# Mutating a nanobody against a Rhodococcus A/B barrel protein

The target is a stress-response A/B barrel domain-containing protein from Rhodococcus. The site is a largely hydrophobic patch of strands, loops and helix, flanked by proline-rich stretches near both ends of the chain.

Target sequence: MSDHPTITLPPSAVVHSVTISWKDGVGPDHGVRVAAALNSYAVTVPGLLFYHAGPDLGLRENTADFGIVALFDNRDNYVTYARDAQHQAIIAELVAPNARERISAQAAFSGSLPLSPSTPVNT

Starting nanobody: QLQLVESGGGLVQAGGSMRLSCAASGSISNYLMGWHRQAPGKQRELVAAILGGSTSYDDSVKGRFTISRDNTKNTVYLQMNSLKVEDTAVYYCAREFLFQPELDYWGQGTQVTVSS

Modelled complex:
């Protein structure tokens, strides 16, 4: 039985998480538009190993409207992302005008993670 | 958009050595990069990966293959030594996301054929 390959994350890897609640009157499609913009932007971000942004699923009461989870290889690349002009433009256009509340945390992460198994032939 | 181009493949005798190169059209220094291979009739499988100073290898190639990169040339290498017939495959370079293979960028592949 073969072991699954793993990769050790660099020192000072960061998990970045965000919750957003929208202002009254913001329609149900707004979170979808924000998610599309952020997820598309994420593929260009140096040091970003994992990213997902999306509307809350409604699985519990008293939750935010939108969530983001990201994994960066180190703290410096998180800071570069946070200050990036394209990122800030998305926030200024789509998030800031419509958000009642935005709360984030950046937590340390360390260790090894499994790599993806075999993939089908790509196109 | 990022483009990855593999080179260095060809025909080699068993026991021989070969180095593959993957030239990227943009920076690779802060990304998870990998080599994968696909033999006829098989699924594409991970061979080696590199992230920062960390490397990972499939058990079938440990001790024989070495992944490395030159960030100033935006190039990833796979040094293959002590080649075996079962190493015959198309080798692909990739820039990868963890857990999100649909976001990976792939090269077109380079054929490696190991003859006995």
């Amino acid at each position: 039985m073969s072991d699954h390959p793993t990769i050790t994350l660099p020192p000072s890897a960061v998990v970045h998480s965000v919750t957003i609640s929208w202002k009254d009157g913001v329609g149900p499609d707004h979170g979808v538009r924000v998610a599309a913009a952020l997820n598309s932007y994420a593929v260009t971000v140096p040091g970003l190993l994992f990213y997902h942004a999306g509307p809350d699923l409604g699985l519990r009461e008293n939750t935010a409207d939108f969530g983001i989870v990201a994994l960066f290889d180190n703290r410096d690349n998180y800071v570069t992302y946070a200050r990036d002009a394209q990122h800030q433009a998305i926030i200024a256009e789509l998030v800031a005008p419509n958000a009642r509340e935005r709360i984030s945390a950046q937590a340390a992460f360390s260790g090894s993670l499994p790599l993806s198994p075999s993939t089908p032939v790509n196109t | 958009q990022l483009q990855l181009v593999e080179s260095g493949g060809g025909l080699v005798q068993a026991g021989g050595s070969m180095r593959l190169s993957c030239a990227a059209s943009g920076s690779i220094s802060n990304y998870l990069m990998g080599w994968h291979r696909q033999a006829p009739g098989k699924q594409r499988e991970l061979v080696a990966a590199i992230l920062g100073g960390s490397t990972s290898y499939d058990d079938s190639v440990k001790g024989r293959f070495t992944i490395s990169r030159d960030n100033t040339k935006n190039t990833v290498y796979l040094q293959m030594n002590s080649l075996k017939v079962e190493d015959t495959a198309v080798y692909y370079c990739a820039r990868e996301f963890l857990f999100q293979p649909e976001l990976d960028y792939w090269g077109q592949g380079t054929q490696v054929t190991v003859s006995s």

Every structure and change in binding described here is computed rather than measured. Numbering runs sequentially along each chain, with no antibody scheme. The nanobody meets the target with its three binding loops (CDR1, CDR2 and CDR3) and part of its framework. Each trial mutates the baseline, meaning the best design so far.

## Trial 1: L98Y+Q100T+P101Q

What does L98Y+Q100T+P101Q do in CDR3? It is predicted to diminish binding. In the baseline, L98 rests against target L49 and hydrogen-bonds to it backbone to backbone, while Q100 lies on target F50 and bonds to the backbone of target Y51. The mutant cannot be placed reliably, and no single mutation can be blamed.

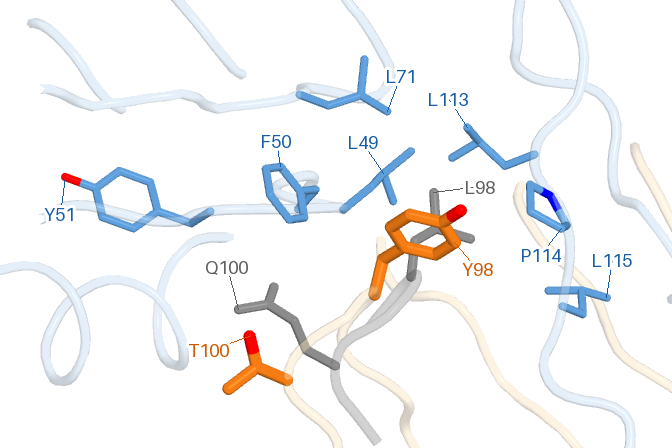
L98Y and Q100T near target L49, F50 and Y51, with old side chains gray, new ones orange and target residues blue. Throughout, dashed lines are the polar contacts of just the one model drawn; the discussion ignores those that don't recur across predictions.

## Trial 2: F97V

How does F97V fare? This CDR3 mutation is expected to diminish binding. The phenylalanine ring sits against target V43, and with valine the docking becomes uncertain. Valine is also hydrophobic, but may be too short to fill the same space.

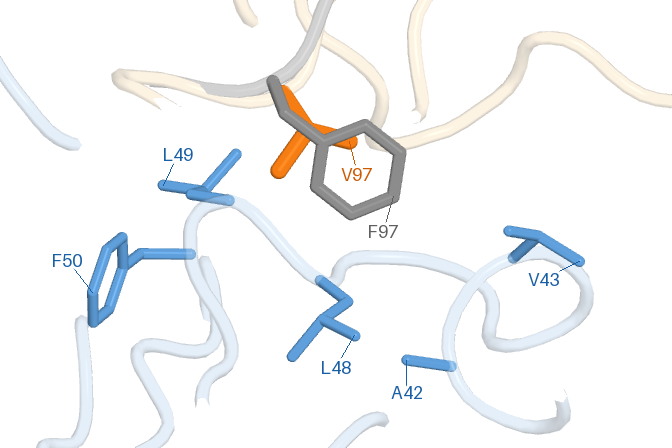
F97V beside target V43, L48 and F50.

## Trial 3: Y31L+E96I+F99L

What comes of Y31L+E96I+F99L? Predicted binding is about the same, so the baseline stays. The new leucines only graze target P46 and P114, which the aromatic rings had pressed against, and position 96 has no lasting contact either way. Gains elsewhere, including a hydrogen bond from binder R95 to the backbone of target L48, may compensate.

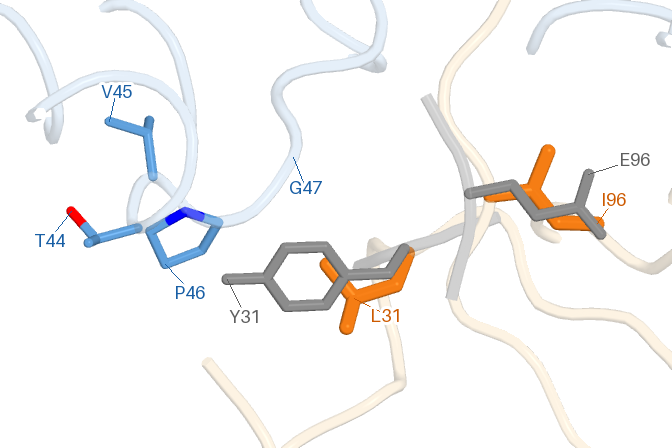
Y31L and E96I, with target V45, P46 and G47.

## Trial 4: S54I

Does S54I in CDR2 make a difference? It leaves modelled binding roughly unchanged. Isoleucine gives up serine's hydrogen bond to the backbone of target T8, but keeps touching target I7 and reaches L49. The pose shifts, with binder N30 gaining contacts as Y31, F97 and L98 lose some, apparently an even trade.

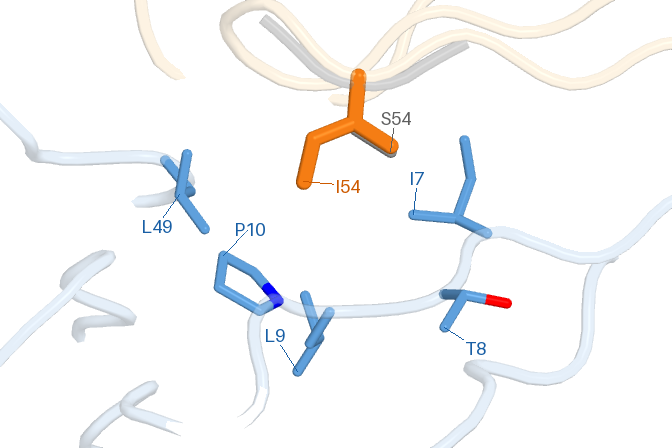
S54I near target I7, T8 and L49, with the old binder laid onto the new pose.

## Trial 5: S56I

And the same swap nearby, S56I? It is predicted to diminish binding sharply. S56 hydrogen-bonds to the backbone of target T6, and the mutant has no dependable pose. Isoleucine's side chain cannot make that bond, which suggests this spot needs a polar group.

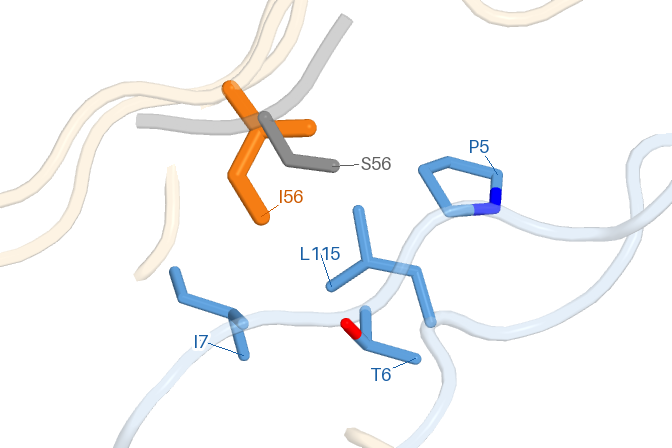
S56I beside target P5, T6 and I7.

## Trial 6: N30S+S54F+L98W

What happens when N30S+S54F+L98W alters all three loops? Computed binding is greatly diminished. The original residues all make hydrogen bonds: N30 with target G47 and N77, S54 with target T8, and L98 with target L49. No convincing complex emerges afterward. The large new rings may crowd the interface, though the mutations cannot be judged separately.

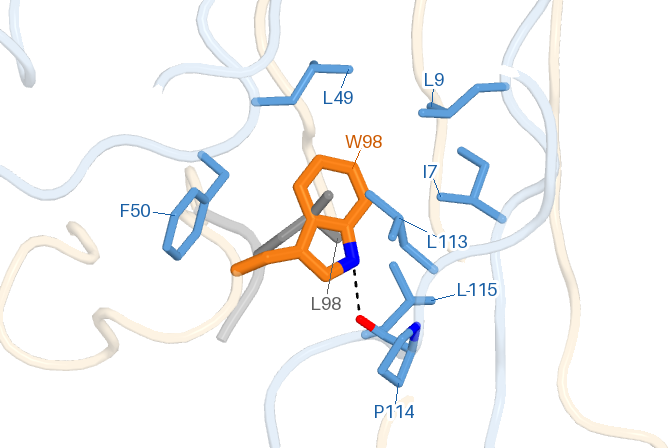
L98W near target L49, F50 and L113.

## Trial 7: L32W

What is the effect of L32W in CDR1? It is expected to diminish binding severely. Leucine nestles against target L115, whereas the tryptophan variant has no trustworthy placement. The much larger, rigid ring probably does not fit this hydrophobic spot.

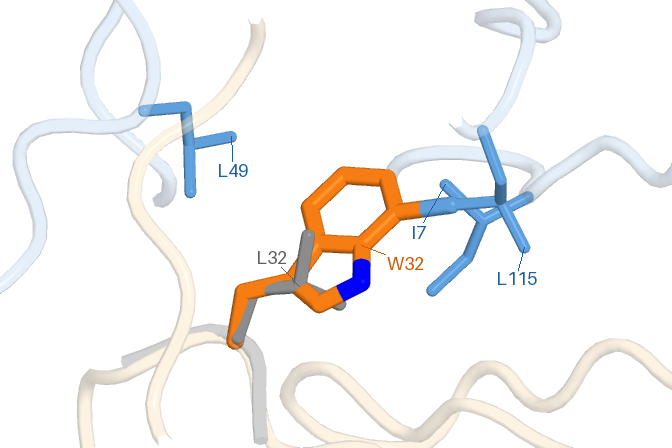
L32W among target I7, L49 and L115.

## Trial 8: N30K+L32F+L51H

Where does N30K+L32F+L51H lead? To a steep fall in predicted binding. In the baseline, N30 bonds to target N77, L32 touches target L115, and L51 in CDR2 sits among target I7, P10 and L49. A polar histidine may suit that greasy cluster poorly, but the mutant's pose is uncertain and any of the changes could be responsible.

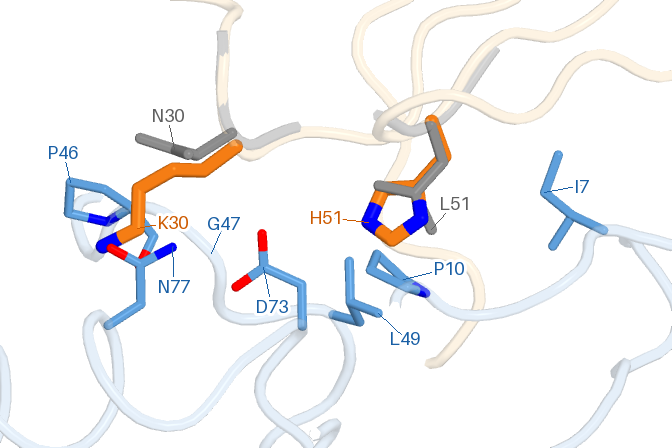
L51H and N30K near target I7, L49 and N77, with the variant laid onto the earlier pose.

## Trial 9: E96I

What does E96I do alone? It is predicted to boost binding, and it joins the baseline. Neither side chain at this CDR3 position steadily touches the target, so direct contacts do not explain the gain. Elsewhere, binder R95 adds a bond to the backbone of target V45, and binder N30 and L46 settle against target N77 and P117, while L32 eases off target L115. Replacing the charged glutamate may subtly reseat the loop.

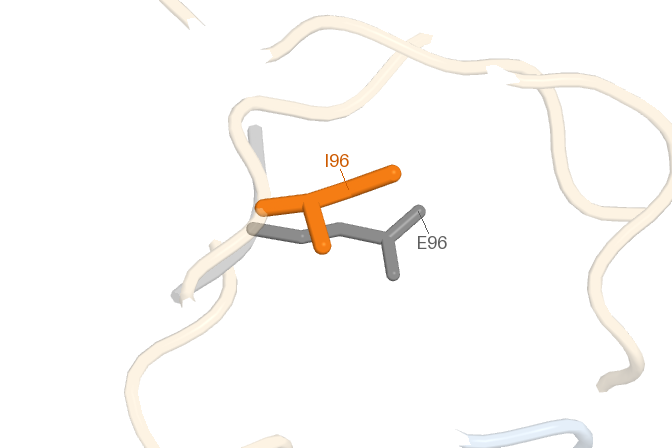
E96I, with no target residue close enough to be drawn.

## Trial 10: R95G

How does the new baseline respond to R95G? Modelled binding is strongly diminished. This CDR3 arginine hydrogen-bonds to the backbone of target V43, V45 and L48, a good match for its fan of hydrogen-bond donors. Glycine has no side chain to offer, and the pose becomes unreliable, as though an anchor were gone.

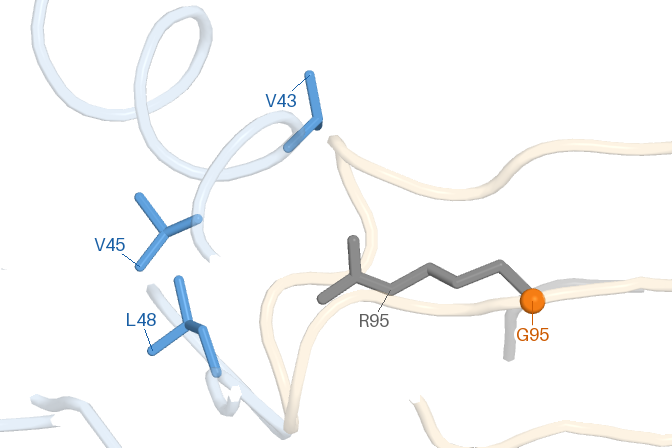
R95G near target V43, V45 and L48, with the variant laid onto the earlier pose.

## Trial 11: S56D

What if S56D puts a charge in CDR2? Predicted binding holds about level, and the mutation is not kept. Aspartate preserves the hydrogen bond to the backbone of target T6 and also leans on target P5. Set beside S56I, this suggests that the bond matters more than serine itself.

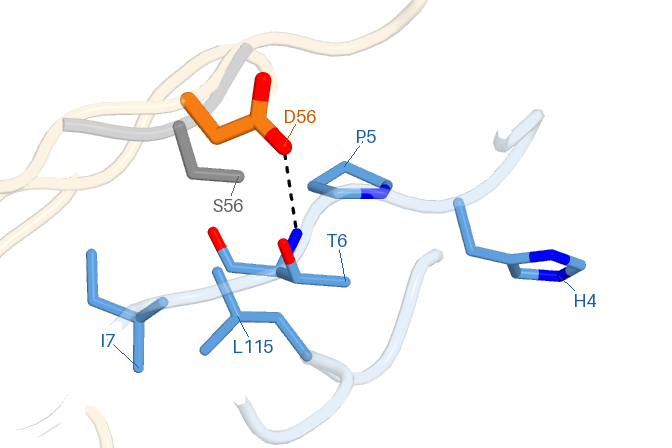
S56D beside target P5 and T6.

## Trial 12: L32M+S54R+Y57W

Does L32M+S54R+Y57W shift the balance? Computed binding scarcely moves, so the baseline stands. Flexible M32 fits against target L49 and L115, which leucine only skims. R54 keeps the bond to target T8 and trades contact with target I7 for L9 and P10. Position 57 remains at the edge of target P5.

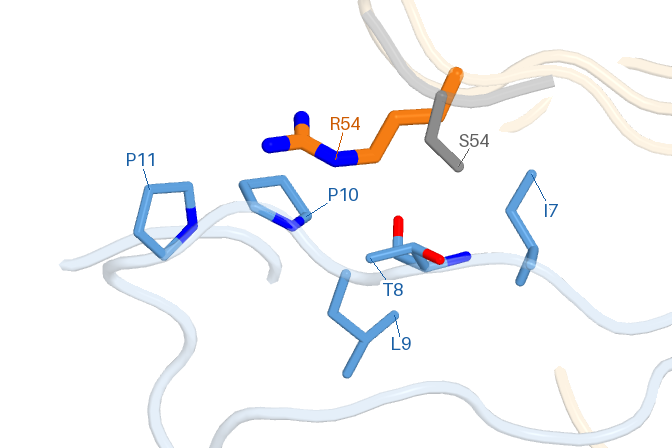
S54R alongside target T8, L9 and P10.

## Trial 13: R95T

What about a small polar residue, as in R95T? It is predicted to diminish binding. Threonine can hydrogen-bond, but seems too short to reach the target backbone that arginine holds, and it makes no stable contact. Binder Y31 also loses its contact with target P46.

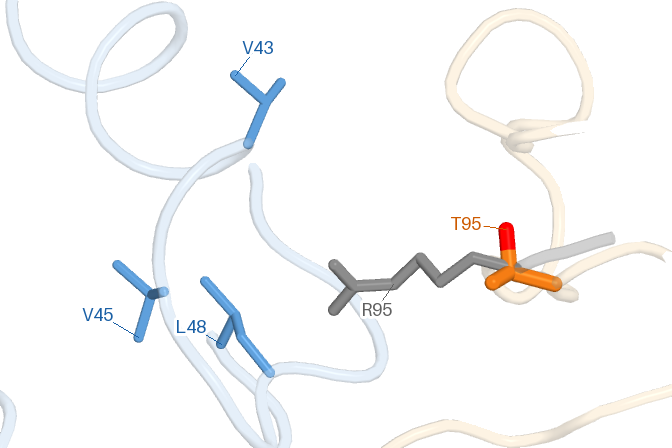
R95T near target V43, V45 and L48.

## Trial 14: R95F

And a large nonpolar one, R95F? This is expected to diminish binding greatly. The ring merely brushes target V43 and has no donors to replace arginine's bonds, while binder N30 loses its hydrogen bond to target N77. Together, the substitutions at 95 imply that both reach and hydrogen bonding are needed.

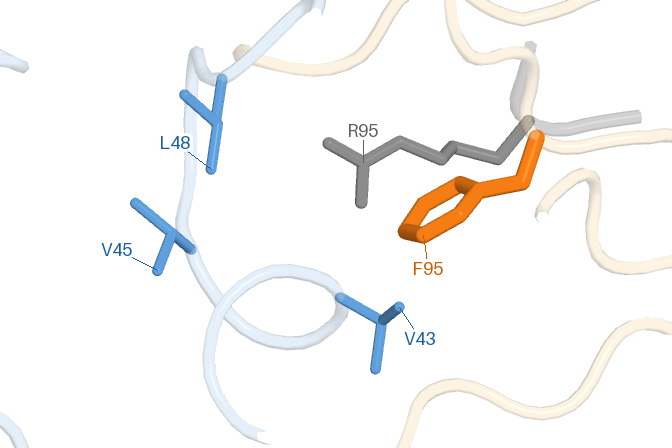
R95F near target V43, V45 and L48.

## Trial 15: S56Q+D58Y+F97M

How does S56Q+D58Y+F97M turn out? The combination diminishes predicted binding. Q56 retains the bond to target T6 and adds contact with target P5 and L115, while position 58 stays unengaged. M97 leaves target V43 for L49 and F50, and binder P101 comes off target S116. Losing the V43 contact would fit the F97V result, but the cause is not isolated.

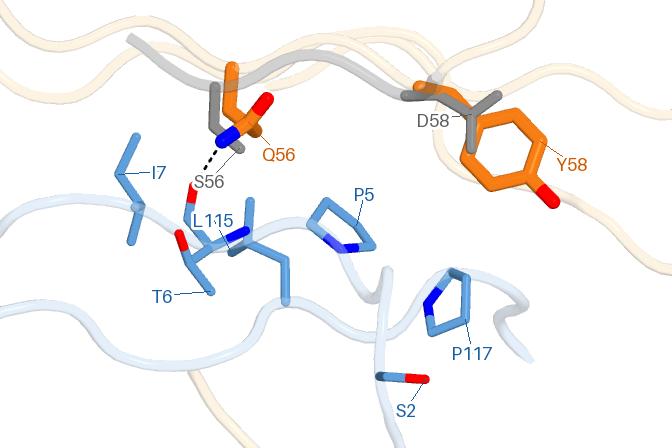
S56Q and D58Y, with target P5, T6 and L115.

## Trial 16: L51F+Y57F+L98W

What do the rings of L51F+Y57F+L98W bring? They are predicted to diminish binding. F51 keeps leucine's partners and adds target D73, and F57 still only grazes target P5. W98 keeps the backbone bond to target L49, but its side chain moves from L49 to F50 and bonds to target P114. Binder F99 loses target F50 and L113, so the extra bulk may displace useful contacts.

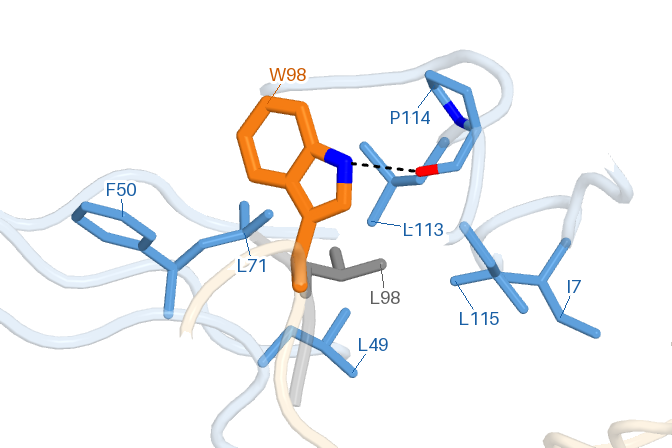
L98W among target L49, F50, L113 and P114.

## Trial 17: N30S

What happens with N30S by itself? It is predicted to boost binding and is carried forward with E96I. Serine keeps the contact with target P46 and the hydrogen bonds to target G47 and N77, but no longer presses against N77. The contacts offer no clear reason for the gain. The result does hint that the trouble in trial 6 lay with the other mutations or the combination.

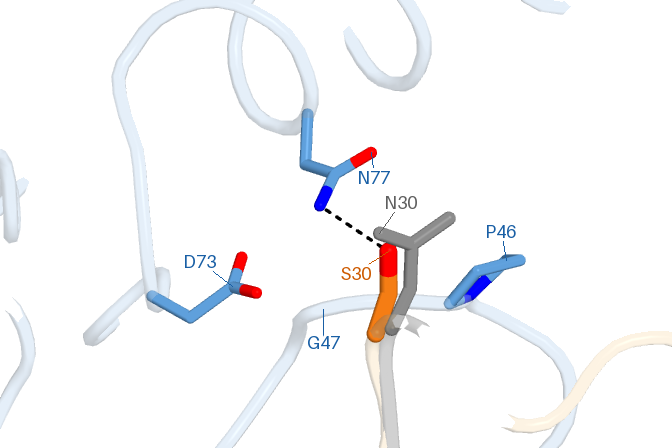
N30S beside target P46, G47 and N77.

## Trial 18: F97Y+L98H+P101Y

How does CDR3 take F97Y+L98H+P101Y? Modelled binding is diminished. Y97 only skims target V43, H98 touches target F50 but loses the backbone bond to L49, and Y101 gives up proline's contact with target S116. The unchanged binder Q100 also lets go of target F50 and Y51, suggesting that much of the loop is unseated.

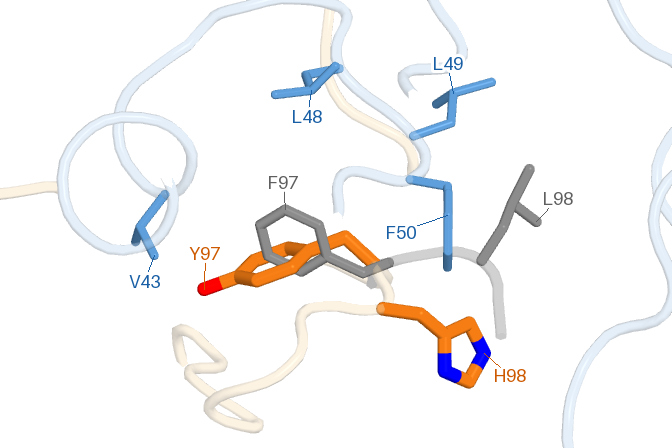
L98H and F97Y near target V43, L49 and F50, with the old binder laid onto the new pose.

## Trial 19: S30H+F99G+D104N

What follows from S30H+F99G+D104N? The set is predicted to boost binding and becomes the baseline. H30 leaves target P46 and G47, keeps a hydrogen bond to target N77, and both touches and bonds to target D73, whose carboxylate suits a histidine donor. G99 sheds the ring's contacts with target F50, L113 and P114, position 104 stays marginal, and binder L32 regains target L115. The new polar contact or glycine's backbone freedom could help, but no one mutation can take the credit.

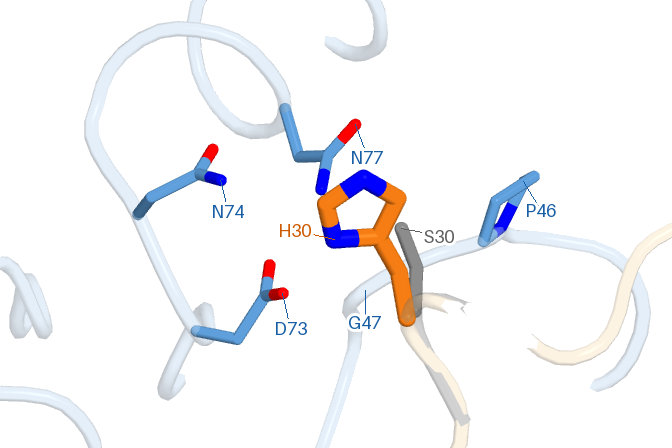
S30H near target D73 and N77.

## The resulting design: N30H+E96I+F99G+D104N

The best design overall comes from trial 19. Relative to the starting nanobody it carries N30H+E96I+F99G+D104N, which together are predicted to boost binding greatly, and its interface is modelled with confidence.

Final sequence: QLQLVESGGGLVQAGGSMRLSCAASGSISHYLMGWHRQAPGKQRELVAAILGGSTSYDDSVKGRFTISRDNTKNTVYLQMNSLKVEDTAVYYCARIFLGQPELNYWGQGTQVTVSS

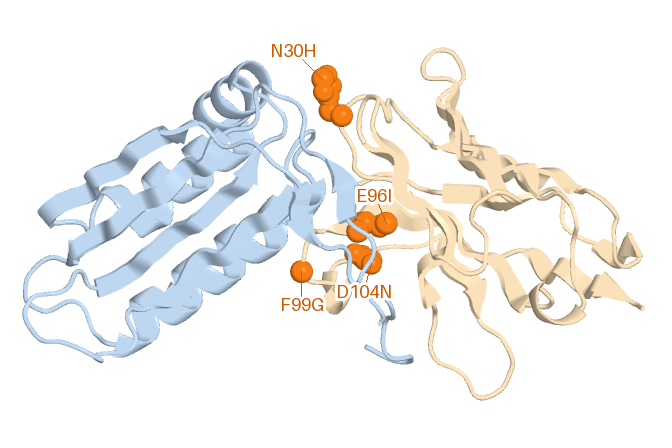
The whole final complex, with the target pale blue, the binder pale orange and side chains that differ from the start as orange spheres.

## What this target wants from a binder

The predictions favor hydrogen bonds to the target's exposed backbone. The clearest case is binder R95, which reaches target V43, V45 and L48, and which glycine, threonine and phenylalanine all fail to replace. Binder position 56 favors a polar group, serine or aspartate, facing target T6. Binder L98 and Q100 bond along the target strand at L49 and Y51, while framework R44 and L46, never mutated, pair with target T119 and P117.

Around these bonds, the predictions favor moderately sized hydrophobic side chains: leucines at binder positions 32, 51 and 98 over the patch formed by target I7, L49 and L115. Phenylalanine is preferred at 97, against target V43. Position 30 does well with a hydrogen-bonding residue facing target N77, either serine or, alongside F99G and D104N, histidine. Isoleucine is favored over glutamate at 96, apparently indirectly. Position 54 tolerates some variety, and the ring at 99 is dispensable in the combinations tried.

The changes to avoid are removing R95, shrinking F97 to valine, and placing isoleucine at 56 or tryptophan at 32. Rings at 51 or 98 also consistently accompany diminished predicted binding, although they appear only together with other mutations.